# Mutating a helical minibinder against a DUF5753 protein

The starting design was a 76-residue helical minibinder, modelled with its first three helices and a following loop against a bacterial DUF5753 domain-containing protein.

Target sequence: MVQMVIDGDTLHLRMRGIDQILALRSELSVPLAHIRAVTIRPTEAHSWFHGLRFGTNLPGVVTAGTFLTGDGLVFWDVHDPDKTIALDIEHEFYKRVIVEVEGSPEDAAAQIDAARETVLRRS

Starting binder: QQSPPERAFDVMLRMVDAFAARYGPGTADAVERLRRMVEEWRQNPKMALIAAARLPYVELDGEPWEEVLAEWEAAQ

In silico complex, binder last:
Amino acid sequence: MVQMVIDGDTLHLRMRGIDQILALRSELSVPLAHIRAVTIRPTEAHSWFHGLRFGTNLPGVVTAGTFLTGDGLVFWDVHDPDKTIALDIEHEFYKRVIVEVEGSPEDAAAQIDAARETVLRRS
Amino acid sequence: QQSPPERAFDVMLRMVDAFAARYGPGTADAVERLRRMVEEWRQNPKMALIAAARLPYVELDGEPWEEVLAEWEAAQ
């Protein structure tokens, strides 16, 4: 589970507690203008992984870390797939970020979309 | 003898090589980015301890790193 913070033009995702160890990362920061889409409860949160994993995959428990796929780099931090969002990202290290959020994934997605809309309107 | 963190980073880089060989040149950009991240982790003492602890969980397509590297390096 990550804590989500929006600070000006940037979305910060902060890993807490043991997730910092499981994911091999404590924070991920993404410019809002680089987020192309936000998906609520992405289908791959329930599916098989293919590629190289630097992280933890305990089926039914947790998927966390950096995953290299044929389509690029993906970051995961998911304990409960029903509380997840996915971010499609351009111009960043990760092409896709799949994380469990603290509150409802609907509210998290709405916050990100509203903040993105504001930033994109200014540019 | 390699320290546990140095062994972990060596394995990670060799696993990136195995991925690149399996997935082909269309992944070269992402492969290079991942190599760079592993090299940055090598310069960070906090990451060195974490990488050493997480080495047993490094996999390619669900295969443990020990099996992947044994197969790939035998084919070299």
């Amino acid at each position: 589970m990550v804590q989500m913070v929006i600070d000006g033009d940037t979305l910060h995702l902060r890993m807490r507690g043991i997730d910092q160890i499981l994911a091999l990362r404590s924070e991920l920061s993404v410019p809002l203008a680089h987020i192309r889409a936000v998906t609520i409860r992405p289908t791959e949160a329930h599916s098989w992984f293919h590629g190289l994993r630097f992280g933890t995959n305990l089926p039914g428990v947790v998927t966390a870390g950096t995953f290299l796929t044929g389509d690029g780099l993906v970051f995961w931090d998911v304990h409960d797939p029903d509380k997840t969002i996915a971010l499609d990202i351009e111009h960043e290290f990760y092409k896709r970020v799949i994380v469990e959020v603290e509150g409802s994934p609907e509210d998290a997605a709405a916050q990100i979309d509203a903040a993105r809309e504001t930033v994109l309107r200014r540019s | 003898q390699q320290s546990p963190p140095e062994r972990a980073f060596d394995v990670m880089l060799r696993m990136v090589d195995a991925f690149a060989a399996r997935y082909g040149p269309g992944t070269a950009d992402a492969v290079e980015r991942l190599r760079r991240m592993v090299e940055e982790w090598r310069q960070n003492p906090k990451m060195a301890l974490i990488a050493a602890a997480r080495l047993p969980y490094v996999e390619l397509d669900g295969e443990p790193w020990e099996e992947v590297l044994a197969e790939w390096e035998a084919a070299q």

The binder's Met12, Met15, Val16, Phe19, Leu34, Val38 and Trp41 covered a hydrophobic patch around the target's Leu52, Phe54 and Leu68. Helix 3 rested against the target's Leu24, while binder residues Tyr57, Glu59 and Asp61 made backbone hydrogen bonds along the target's Gly51 to Arg53 stretch.

All structures, and every gain or loss in binding, were computed rather than measured. Each mutant was built on and compared with the reference, meaning the best design up to that point.

## The hydrophobic centre and its borders

With M15F/L34I/L60F installed, the binder was predicted to be inferior to the starting design. The binder's Met15 and Leu60 had both touched the target's Leu52, and binder Leu34 had lain against the target's Phe54, Leu68 and Leu73. The mutant could not be placed reliably. Two new rings near one leucine may have caused crowding, but no single mutation could be blamed.

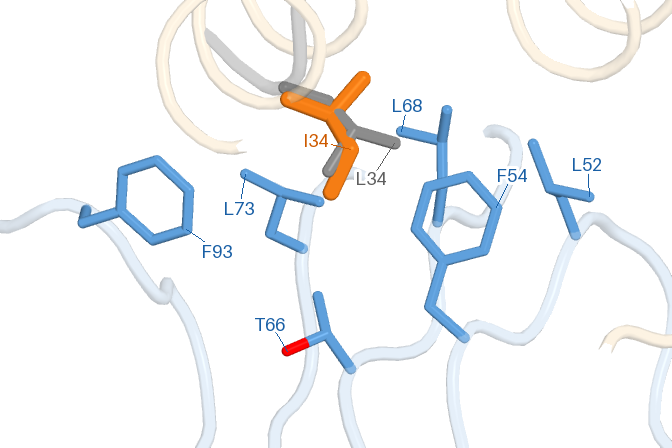
L34I near the target's Phe54, Leu68 and Leu73, with the old side chain gray, the new one orange and target residues blue. In every panel, a dashed line is a polar contact in that particular model; only those that persist from model to model count as bonds in the text.

F19M/L34E/D61N was expected to weaken the complex greatly, and its binding position was uncertain. It removed the binder ring that spanned the target's Gly51, Leu52, Leu68 and Thr69, and altered the aspartate bonded to target Gly51. It also put a charge into the hydrophobic patch at binder position 34, a plausible cost that was not tested alone.

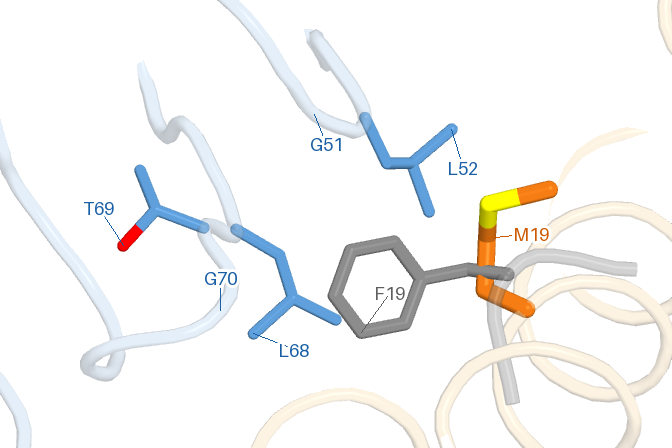
F19M, laid onto the earlier design's pose, near the target's Gly51, Leu52, Leu68 and Thr69.

For M15F/L34F/V58I, predicted affinity fell far below the reference. Again no dependable arrangement emerged. All three mutations enlarged binder side chains that had touched the target's Leu52 or Phe54, so together they may have overfilled the interface.

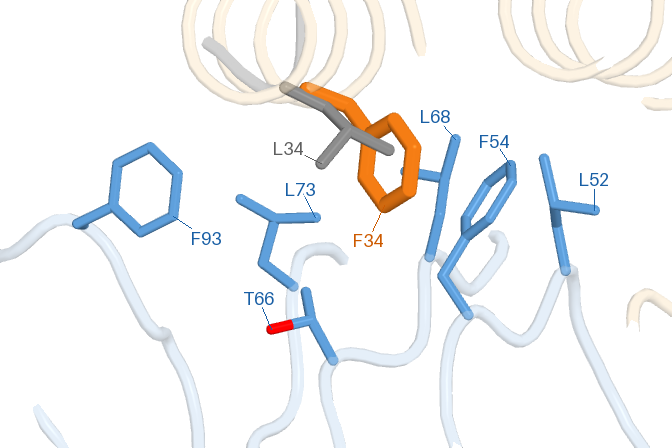
L34F among the target's Leu52, Phe54, Leu68 and Leu73.

With E59Q in place, the modelled binder was about equivalent to the reference. The binder's Glu59 had lain along the target's Arg53, forming a salt bridge and a backbone hydrogen bond. Glutamine kept the backbone bond and the packing, and replaced the salt bridge with a hydrogen bond. The charge therefore seemed dispensable when shape and polarity were preserved. Glu59 stayed.

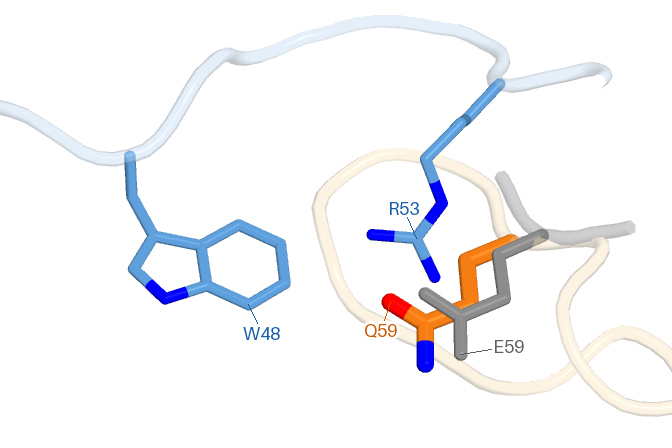
E59Q beside the target's Trp48 and Arg53.

Y23F was expected to weaken the complex. Both tyrosine and phenylalanine at this binder position touched the target's Gly70, so the contacts did not explain the loss. Since only a hydroxyl was removed, that group probably had some use at this border.

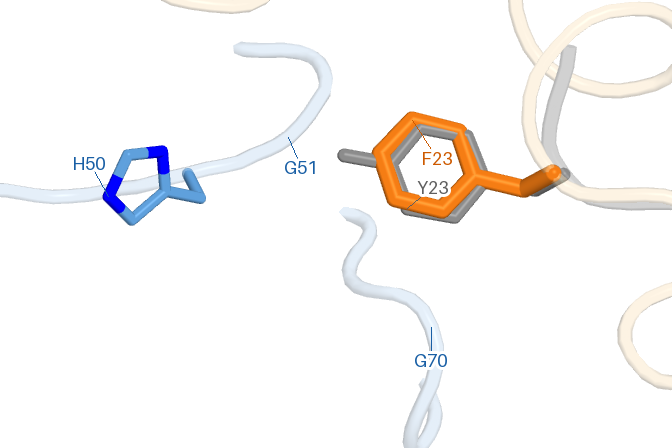
Y23F near the target's His50, Gly51 and Gly70.

## Helix 3 and the target's Thr56

The R54Q mutant had higher predicted affinity and became the reference. The binder's Arg54 had touched the target's Leu24 and hydrogen-bonded to its Thr56. Glutamine kept both interactions and also settled against the target's Gly55. A shorter, neutral side chain apparently fitted closer while still offering a polar partner to the threonine.

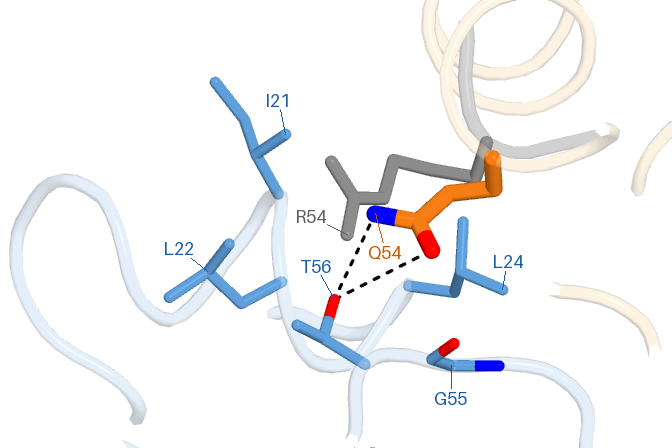
R54Q near the target's Leu24, Gly55 and Thr56.

With Q54M installed, the binder was predicted to be far inferior. Methionine still touched the target's Leu24 and Gly55, but the hydrogen bond to its Thr56 disappeared. As methionine is close to glutamine in size, this suggested that filling the space was insufficient without the bond that both arginine and glutamine had made.

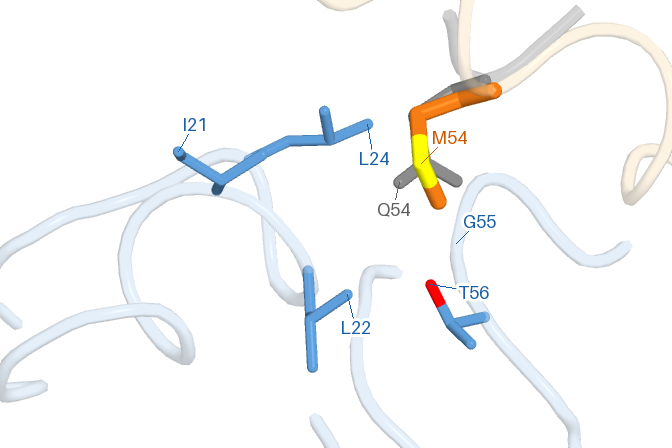
Q54M near the target's Leu24, Gly55 and Thr56.

## Helix 2 and the loop along the target's Arg53

L13F/A30Y/R33L was expected to loosen the complex. The binder's Ala30 had only grazed the target, whereas Tyr30 reached the target's Leu68, Asp71 and Gly72 and hydrogen-bonded to the Asp71 backbone. Binder Leu33 touched the target's Leu73 and Phe93, but could not make the bond to the target's Glu92 backbone that arginine had formed in the starting design. Binder position 13 had no lasting target contact either way, and binder Val16 lost its hold on the target's Leu52. The mutations could not be judged individually, and the new contacts had not brought a net gain.

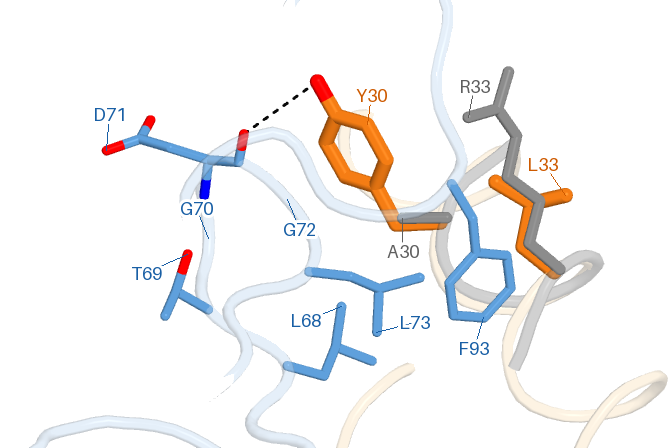
A30Y and R33L near the target's Leu68, Asp71, Gly72, Leu73 and Phe93.

For L34A, computed affinity rose, and the mutation joined R54Q in the reference. Of the leucine's target partners, Phe54, Leu68 and Leu73, alanine kept only Leu68. Meanwhile the binder's Met37 gained contact with the target's Phe54, and binder Val58 lost it. The smaller side chain may have let its neighbours settle more comfortably. That would fit the earlier setbacks with isoleucine, glutamate and phenylalanine here, although each came with other mutations.

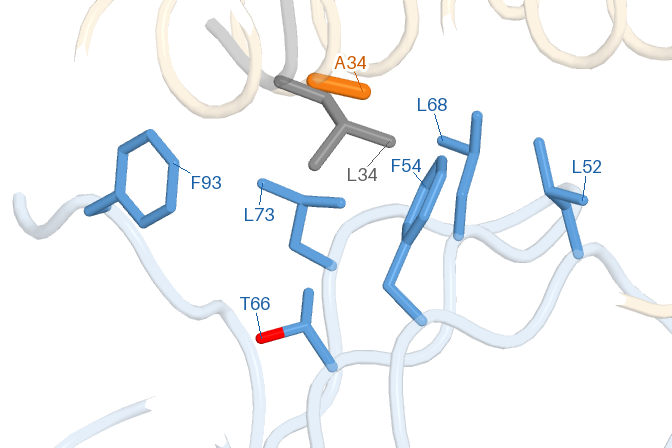
L34A among the target's Phe54, Thr66, Leu68 and Leu73.

With E59Y installed, the binder was predicted to be much poorer. Tyrosine kept the backbone bond and lay against the target's Arg53, but lost the salt bridge and, unlike glutamine, supplied no hydrogen bond in its place. The binder's Ala34 also parted from the target's Leu68. A bulky ring seemed a poor substitute for a flexible polar partner.

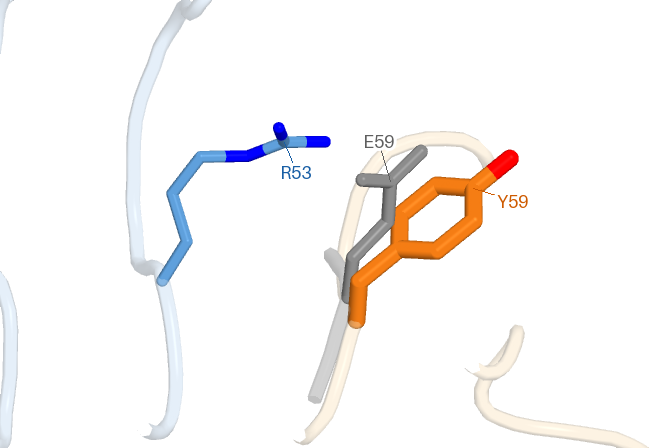
E59Y beside the target's Arg53.

R33A/W41Y/W72Y was expected to weaken the complex severely. The binder's Arg33, which by now lay against the target's Leu73 and Phe93, kept only Leu73 when cut to alanine. Binder Trp41 had covered the target's Leu24 and Phe54, while tyrosine merely brushed the target's Leu24 and Thr66. Binder Val38 lost the target's Phe54 too, and binder position 72 remained clear of the target. Reduced hydrophobic coverage was a likely cause, though it could not be assigned to one mutation.

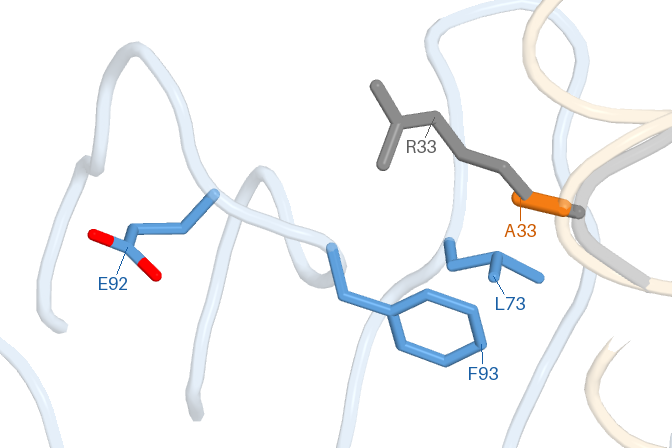
R33A near the target's Leu73, Glu92 and Phe93.

For R33L alone, predicted affinity roughly matched the reference. Leucine touched the target's Leu73 and Phe93 just as arginine had, suggesting that the arginine was serving mainly through its hydrocarbon stem. The reference kept Arg33.

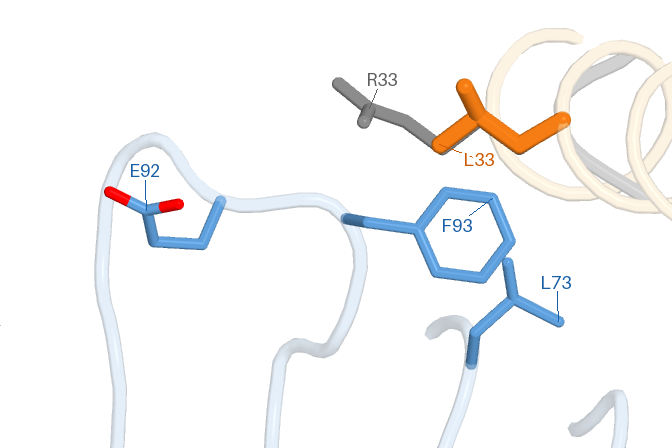
R33L near the target's Leu73, Glu92 and Phe93.

With V58A in place, the modelled binder was far inferior. The binder's Val58 had only light contact with the target's Leu52 and Arg53, and alanine retained just a trace of the latter. So small a change did not explain the size of the loss. Valine may have helped hold the loop in shape for its backbone bonds.

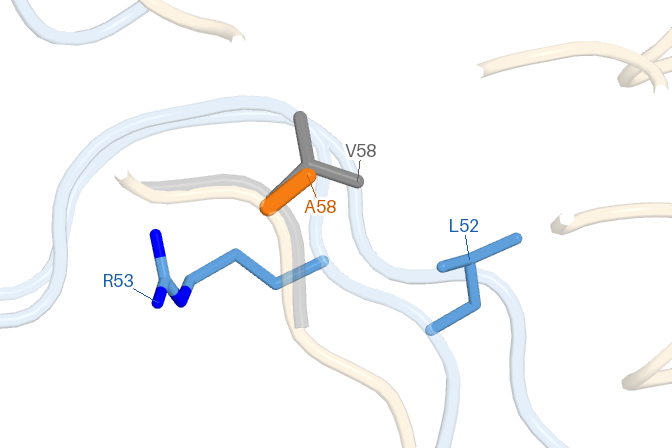
V58A beside the target's Leu52 and Arg53.

E59V was expected to destabilize the complex greatly. Valine lost every interaction that glutamate had made with the target's Arg53, and its backbone bonded to the target's Gly51 instead. The binder's Leu60 left the target's Gly51 and Leu52, and binder Tyr23 left the target's Gly70. The loop appeared to have slipped out of register, perhaps because a short, branched, nonpolar side chain could not anchor it to the arginine.

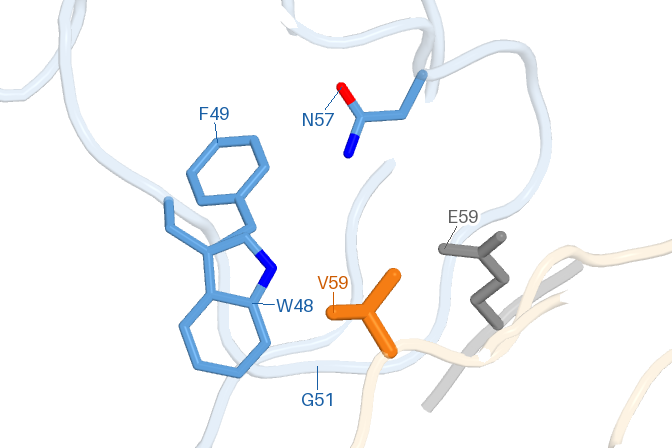
E59V, with the old binder laid onto the new pose, near the target's Trp48, Phe49, Gly51 and Asn57.

## The rim of the interface

For A30Y/R33L/A53I, predicted affinity increased, and all three mutations entered the reference. The binder's Ala30 had touched only the target's Gly72, whereas tyrosine stretched across the target's Gly70, Asp71 and Gly72, where glycines leave room for a flat ring. Binder Leu33 retained the target's Leu73 and Phe93, and binder Ile53 made a new, faint contact with the target's Ile21. Elsewhere, binder Gln54 gained a hydrogen bond to the target's Leu22 backbone, and binder Val58 returned to the target's Phe54.

R33L alone had been neutral, which pointed to the other mutations or to the combination. A30Y/R33L had earlier appeared in a weaker-modelled mutant, but that one carried L13F, lacked A53I and still had Leu34. Any of these differences could have mattered.

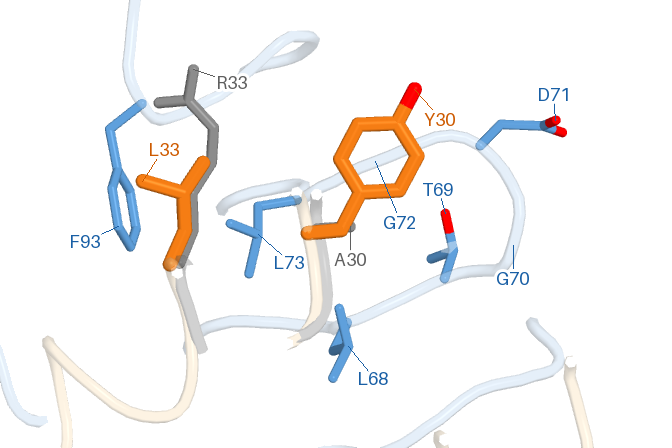
A30Y and R33L near the target's Gly70, Asp71, Gly72, Leu73 and Phe93.

With L60I installed, the binder was predicted to be far inferior. The binder's Leu60 had rested against the target's Gly51 and Leu52, but the isoleucine mutant yielded no trustworthy model of the complex. The two residues are the same size, so branching next to the backbone may have disturbed a loop whose flanking residues both bonded to the target.

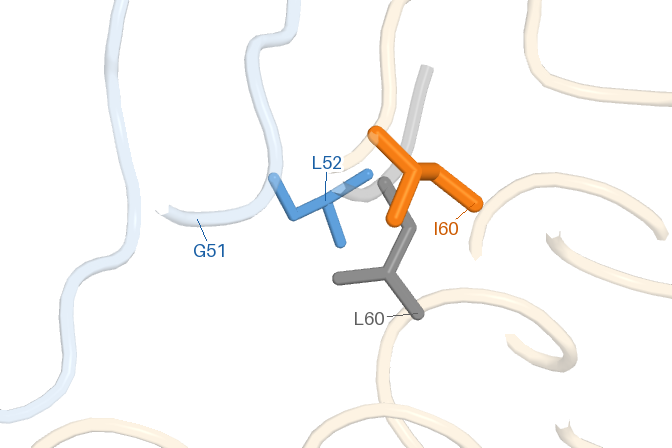
L60I beside the target's Gly51 and Leu52.

E32R was expected to leave the complex essentially unchanged. Neither side chain at this binder position made a persistent target contact, which probably explains why reversing the charge mattered so little. The mutation was not kept.

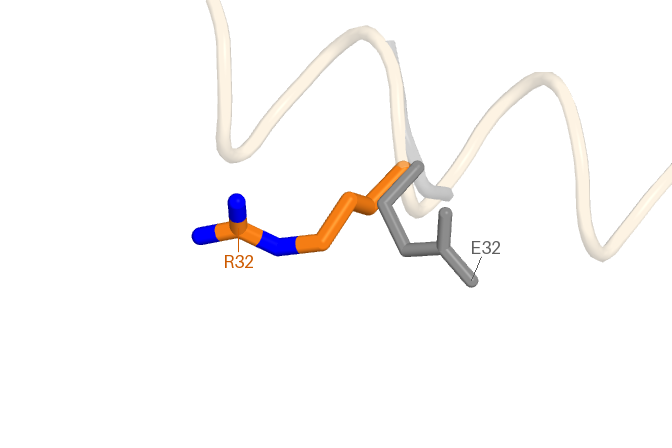
E32R, with no target residue close enough to be drawn.

## The resulting complex

The best design carried A30Y/R33L/L34A/A53I/R54Q. It was predicted to bind far better than the starting design, and its interface was modelled with confidence.

Final binder: QQSPPERAFDVMLRMVDAFAARYGPGTADYVELARRMVEEWRQNPKMALIAAIQLPYVELDGEPWEEVLAEWEAAQ

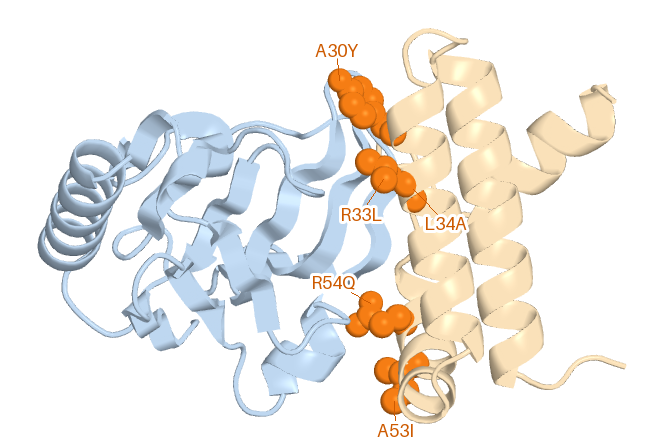
The whole final complex, with the target pale blue, the binder pale orange and side chains that differ from the start as orange spheres.

## What the target wants from a binder

The predictions favored a well-covered but uncrowded hydrophobic centre. The binder's Met12, Met15, Val16, Phe19, Met37, Val38 and Trp41 covered the area around the target's Leu52, Phe54 and Leu68, while binder position 34 did best as a small alanine. Combinations that added bulk or charge here, or shrank Trp41 along with Arg33, fared poorly.

Along the target's Gly51 to Arg53, the models favored an undisturbed binder loop with its backbone hydrogen bonds intact. That meant valine at 58, leucine at 60, and glutamate or glutamine at 59 to meet the target's arginine. Alanine at 58, tyrosine or valine at 59, and isoleucine at 60 were the substitutions to avoid.

At the rim, the predictions preferred glutamine to arginine, and especially to methionine, at binder position 54, where it bonded to the target's Thr56 and, in the final model, to the backbone of the target's Ile21 and Leu22. They also preferred tyrosine to phenylalanine at binder position 23, whose Tyr23 was hydrogen-bonded to the target's Gly51 backbone in that model. Binder position 33 accepted either leucine or arginine against the target's Leu73 and Phe93. Binder Tyr30 over the target's Gly70 to Gly72 and binder Ile53 near its Ile21 were favored as part of a combination, with neither shown to help alone.